# Editing a nanobody against the cell division protein BolA

The target is the cell division protein BolA from Oceanospirillales.

Target sequence: MSSADIQALLEKEFPGSEITIEEGYHNEIEVVSEAFEGKSAVKRQQMVYKPLTELITGGTVHAVKISALTPAEKN

Starting nanobody, numbered sequentially along the chain: EVQLVESGGGLVQPGGSLTLSCAASGFTSSIDRMAWYRQAPGKKRELVAGISSGGSTKYMDSVKGRFTISRDNAKNSVYLQMNSLRAEDTAVYYCAAEIMRYGPHLEALLYWGQGTLVTVSS

Folding the sequences together gives this model.
């Protein structure tokens, strides 16, 4: 699975967000978005995980590591 | 070593029944969700049924009322009772186990078995 596929799905779900993907055995994903304002860490992480489920069901993704931050938290 | 071992697949006539079993071993933490997926030739792998550690279930629409998922948390096992089987149910069925570790970031680990073939044919 390529980082381009992950990035395209996340850009669709979080327009205008800052997305960083480090490929590996664990696909390390950081999403910085205002959409996370006022939401718990667990809720944000679920929001990012949900659109990726189709790639995961293809059988090639073993692990993801997801960080979901607001722009203020990134600083 | 983490393993998921499926069993119970086979050849069955339309209208027949099969029970699939999956035993999980080697896990050091509890499994958050266990599920059955299937993949027919030339198609994407699709979720058939899932069950949380708390017993909450979810089914794809075409199997509701015909398939029942259950799990035994003490044995780390999941089962799929398949009744009223149809030709469209023909696929390789995969057991999956999902561990979700929440914290400053989410670590989601998804483990797959090697699959068991179910063929529904006259």

All structures and effects on binding described here are computed by a model rather than measured.

## Trial 1: Y102->D

Carrying Y102->D in CDR3, the binder is predicted to bind less well than the starting design, our initial baseline. The tyrosine lies against V42, Q45 and Q46 on a target helix, whereas the aspartate variant has no reliable bound pose. A short, charged side chain probably cannot cover the surface that the ring does. Y102 stays.

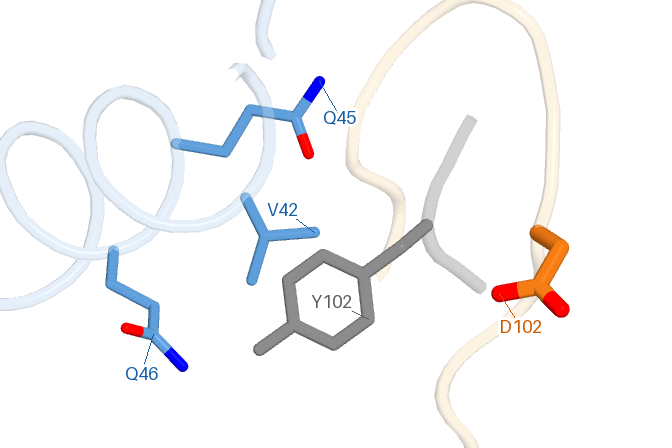
Y102->D laid onto the baseline's pose, with the old side chain in gray, the new one in orange and target residues V42, Q45 and Q46 in blue. Throughout, dashed lines are the polar contacts of just the one model drawn; a bond that most other predictions lack is treated as absent in the text.

## Trial 2: L106->S

L106->S, also in CDR3, likely disfavors complex formation. Leucine nestles against the target's Q45, Y49 and I66, and its backbone hydrogen bonds to that of I66, on a strand. With serine, the binder cannot be placed with confidence. Serine has the same backbone groups, so the missing hydrophobic bulk is the more plausible cause, and the baseline keeps leucine.

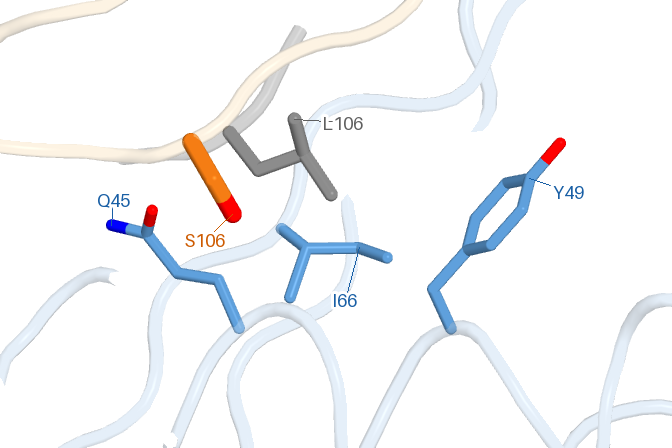
L106->S laid onto the baseline's pose, beside target residues Q45, Y49 and I66.

## Trial 3: A108->G

The A108->G variant is expected to associate with BolA less readily than the baseline. This CDR3 alanine touches the target's Y49 and pairs backbone to backbone with V64 on the target strand. Glycine leaves the pose uncertain. Removing the methyl group may both cost a small contact and loosen a segment that has to line up with the strand. The edit is dropped.

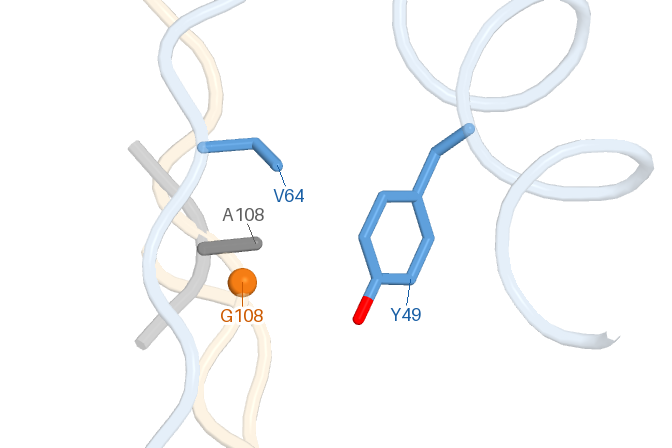
A108->G with target residues Y49 and V64.

## Trial 4: G103->F

Introduced into the baseline, G103->F produces a predicted loss in binding. The CDR3 glycine hydrogen bonds through its backbone to the target's Q45, and no dependable complex emerges with phenylalanine. Glycine can adopt backbone angles that are costly for other residues, and the loop may need that freedom here. G103 is retained.

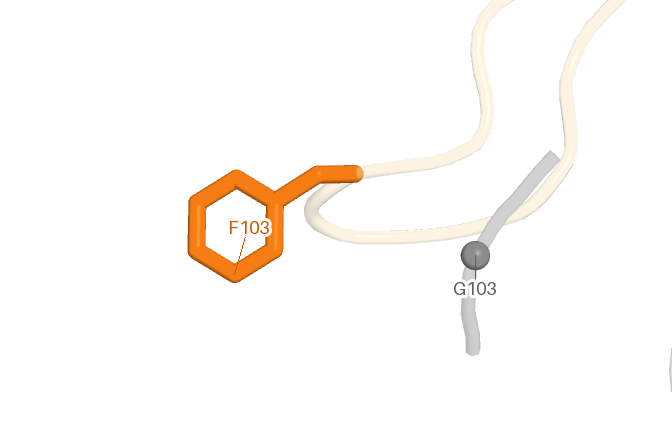
G103->F laid onto the baseline's pose, with no target residue close enough to be drawn.

## Trial 5: E98->L

With E98->L in CDR3, the binder improves on the baseline in predicted binding. Glutamate hydrogen bonds to the target's Y49, while leucine gives up that bond and only grazes Y49 and I56. Elsewhere, the binder's framework residue W112 comes into contact with the target's H62.

Such light contacts hardly explain the gain by themselves. One possibility is that a carboxylate beside this fairly hydrophobic patch pays more to shed its water than the hydrogen bond returns. E98->L joins the baseline.

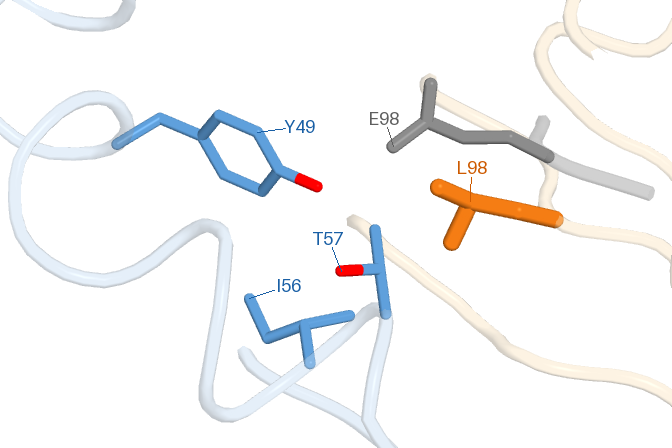
E98->L with target residues Y49, I56 and T57.

## Trial 6: H105->E

H105->E likely leaves complex formation about where it is. In the baseline, this CDR3 histidine rests against the target's K65. Glutamate instead touches I66 and hydrogen bonds to S67, farther along the same strand, while the binder's E107 picks up a hydrogen bond to target H26 and contact with K65. The old and new interactions seem to be worth about the same, and the baseline keeps H105.

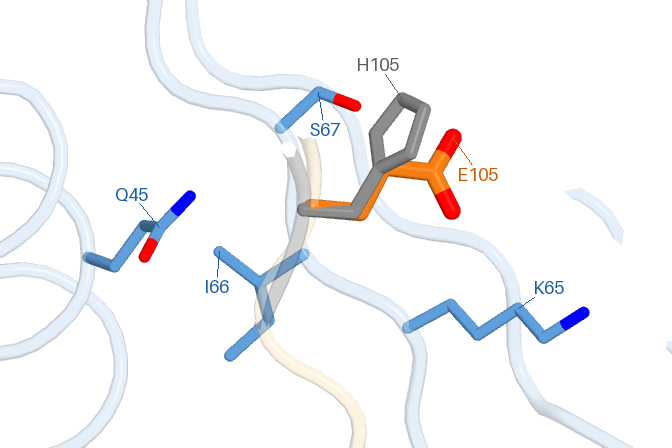
H105->E with target residues Q45, K65, I66 and S67.

## Trial 7: Y102->L

The Y102->L variant is predicted to associate far less readily than the baseline. Where tyrosine covers the target's V42, Q45 and Q46, leucine gives no trustworthy pose to inspect. Together with the aspartate result, this suggests that neither polarity nor hydrophobicity alone is enough. A broad ring with a polar tip may be what suits a patch made of valine and glutamines. Y102 stays again.

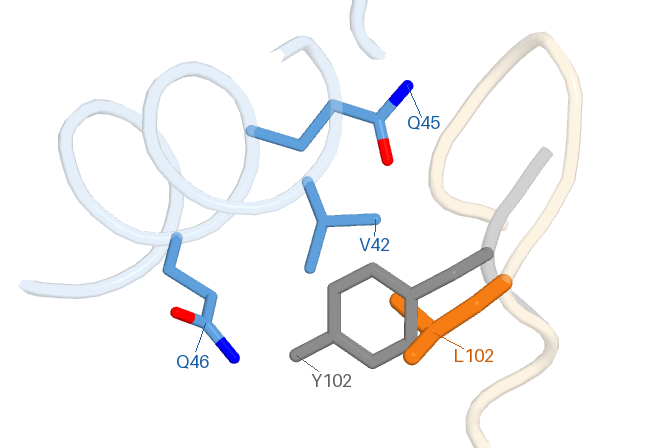
Y102->L with target residues V42, Q45 and Q46.

## Trial 8: L106->M

Putting L106->M into the baseline lowers computed binding. Methionine keeps leucine's contacts with the target's Q45, Y49 and I66, including the backbone hydrogen bond, so the local contacts do not explain the result. Farther away, binder E107 gains contact with target K65, but binder W112 loses its packing and hydrogen bond with target H62. Branched leucine may simply fit more snugly than the flexible methionine. The edit is not kept.

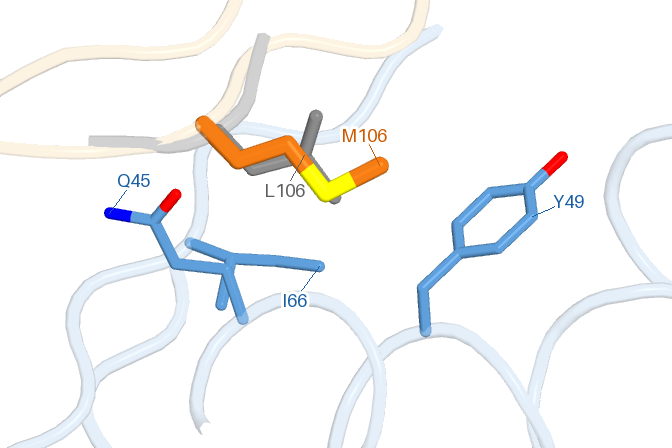
L106->M with target residues Q45, Y49 and I66.

## Trial 9: L106->Y

Carrying L106->Y, the binder is modelled as binding more weakly than the baseline. It also sits differently: tyrosine leaves leucine's site among the target's Q45, Y49 and I66, lies against A41 and R44, and pairs its backbone with A68. The ring is plausibly too large for the original site, and the new contacts apparently do not compensate. Leucine remains.

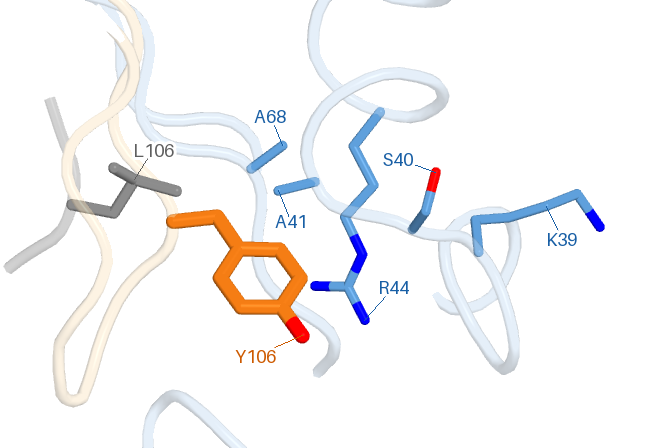
L106->Y with the baseline laid onto the variant's pose, showing target residues K39, S40, A41, R44 and A68.

## Trial 10: L106->P

L106->P likely works against complex formation. The pose changes, and proline touches only the target's A41. Proline lacks an amide hydrogen and fits poorly in a paired strand, so it may disrupt the backbone link to target I66 as well as leucine's packing. The baseline keeps L106, which the predictions prefer to serine, methionine, tyrosine and proline alike.

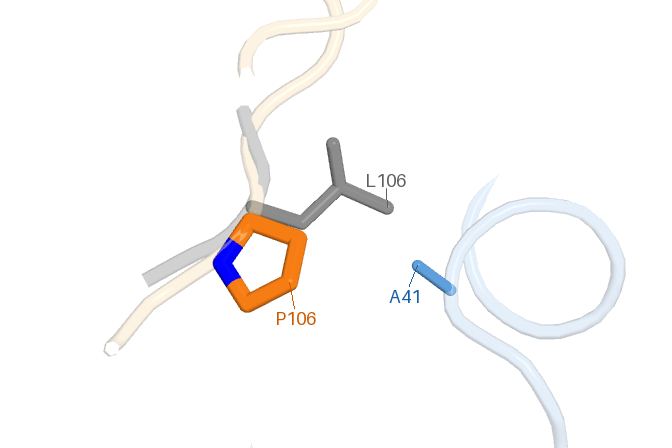
L106->P with the baseline laid onto the variant's pose, showing target residue A41.

## Trial 11: L109->E

The L109->E variant is expected to associate more readily than the baseline. Leucine at this CDR3 position contacts only the target's A63 in the baseline. Glutamate keeps that contact and also reaches Y25 and H62 in the target's loops, lying against both and hydrogen bonding to both. Binder W112, meanwhile, loses its hold on H62.

Tyrosine and histidine offer polar groups as well as ring surfaces, which may be why a longer side chain with a polar end suits this spot. E109 is carried forward alongside L98.

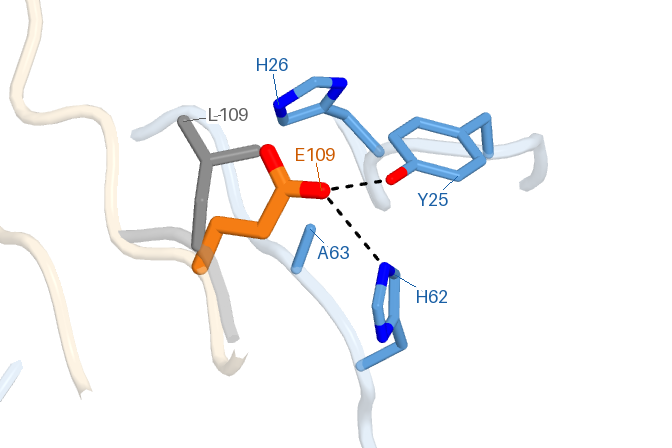
L109->E with target residues Y25, H26, H62 and A63.

## Trial 12: E109->K

Introduced into the new baseline, E109->K produces essentially no change in predicted binding. Lysine still lies against the target's Y25 and A63, but lacks glutamate's hydrogen bonds and its contact with H62.

This changes how to read the previous trial, since neither the negative charge nor those hydrogen bonds appears essential. What glutamate and lysine share is a flexible chain with a water-friendly end that reaches Y25. The baseline keeps E109.

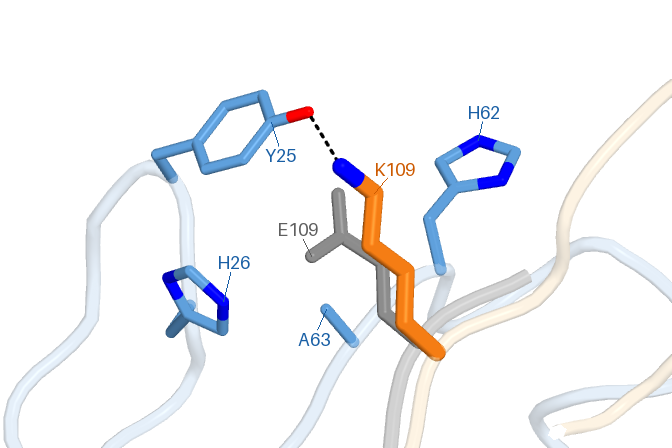
E109->K with target residues Y25, H26, H62 and A63.

## Trial 13: G103->P

With G103->P, predicted binding falls far below that of the baseline. Glycine's backbone hydrogen bonds to the target's Q45, but the proline variant has no convincing pose. Proline's ring tightly restricts the backbone, so this result, like the one for phenylalanine, fits the idea that the loop needs a shape most accessible to glycine. The edit is discarded.

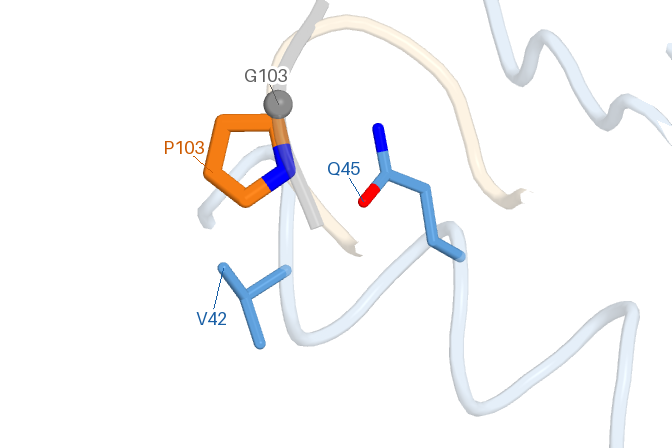
G103->P laid onto the baseline's pose, beside target residues V42 and Q45.

## Trial 14: A108->F

A108->F is likely to disfavor complex formation strongly. Alanine tucks against the target's Y49 while its backbone pairs with V64, and with phenylalanine the binder's placement becomes unreliable. Backbone pairing holds this position close to the target, probably leaving no room for a ring. A108 stays.

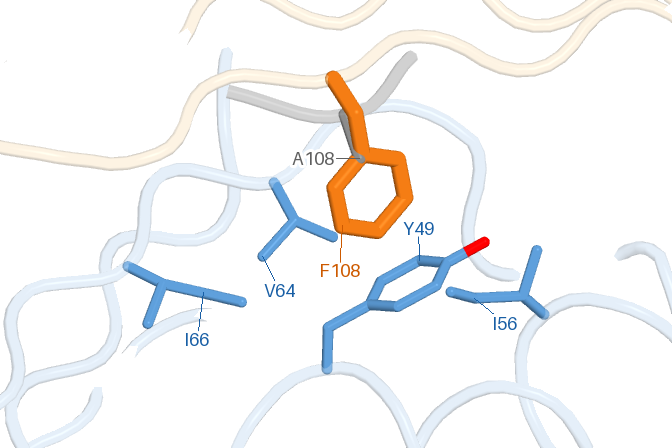
A108->F with target residues Y49, I56, V64 and I66.

## Trial 15: A108->S

The A108->S variant is computed to associate much less readily than the baseline. Serine touches and hydrogen bonds to the target's Q45 and Y49, but in a different pose, with its backbone paired to I66 instead of V64.

A hydroxyl may be unwelcome where alanine's methyl sits, and new hydrogen bonds need not help if the strand pairing shifts. With glycine and phenylalanine also predicted to be worse, this position seems to need a small, nonpolar side chain. Alanine is retained.

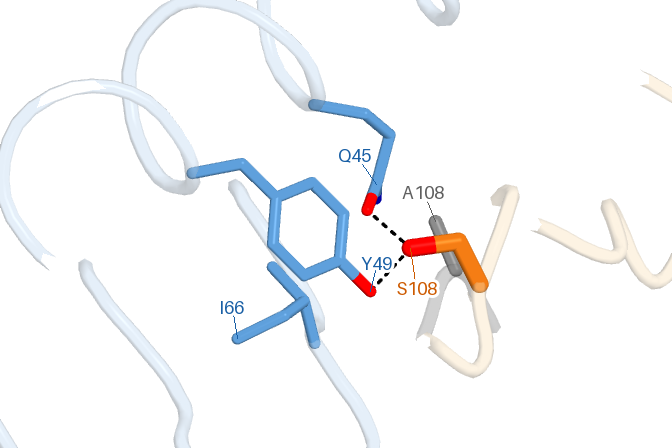
A108->S with the baseline laid onto the variant's pose, showing target residues Q45, Y49 and I66.

## Trial 16: M100->V

Added to the baseline, M100->V produces a predicted gain in binding. Both side chains at this CDR3 position lean on the target's Y49, but with valine the binder's nearby L98 also settles against target I56. The compact, branched valine may steady the loop or give L98 room to approach. The edit is kept.

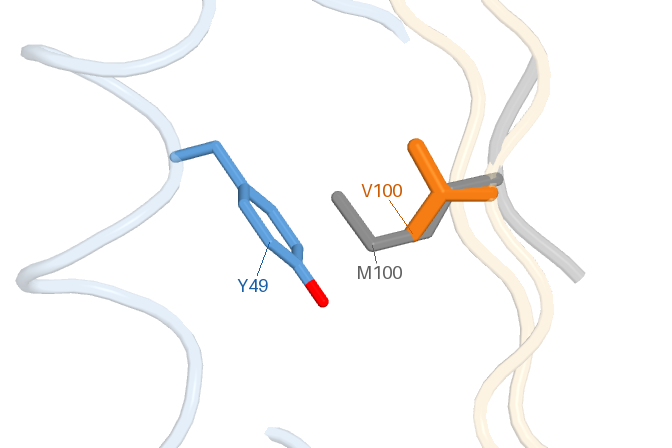
M100->V with target residue Y49.

## The resulting design

The best design of the series combines E98->L, M100->V and L109->E. Its predicted binding is far better than that of the starting design, although confidence in the modelled interface is only moderate.

Final sequence: EVQLVESGGGLVQPGGSLTLSCAASGFTSSIDRMAWYRQAPGKKRELVAGISSGGSTKYMDSVKGRFTISRDNAKNSVYLQMNSLRAEDTAVYYCAALIVRYGPHLEAELYWGQGTLVTVSS

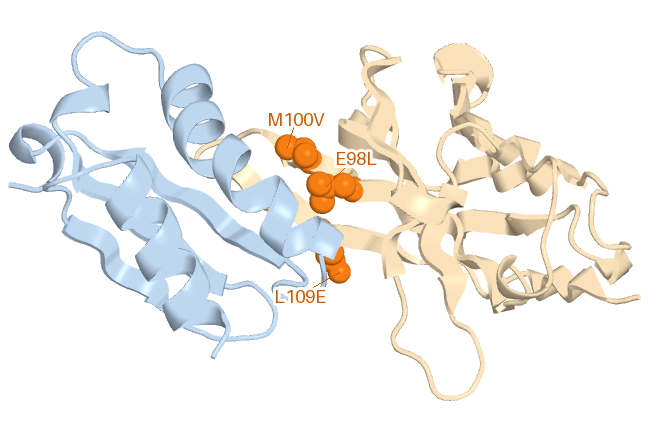
The whole final complex, with BolA in pale blue, the binder in pale orange and the side chains that differ from the start as orange spheres.

## What BolA wants from a binder

The predictions favor a CDR3 that runs along the target's strand while covering the neighboring helical surface. The backbones of binder L106, A108 and L110 pair with target I66, V64 and H62, respectively. Binder V100, L106 and A108 gather around target Y49, and L98 and L110 meet I56. Outside CDR3, binder D32 hydrogen bonds to target Y49, and framework Y37 to the backbone of target T57. The roles of D32, Y37 and L110 rest on the modelled structure alone, since no edit tests them.

On the binder, the most demanding positions favor an aromatic tyrosine at 102, glycine at 103, a medium-sized, branched leucine at 106 and a small, nonpolar alanine at 108. Leucine is preferred to glutamate at 98, and valine to methionine at 100. Position 109 favors a long, polar side chain of either charge, and 105 accepts histidine or glutamate.

The predictions argue against removing the ring at 102, restricting the backbone at 103, or changing size, shape or polarity at 106 and 108, where even conservative edits are expected to weaken binding.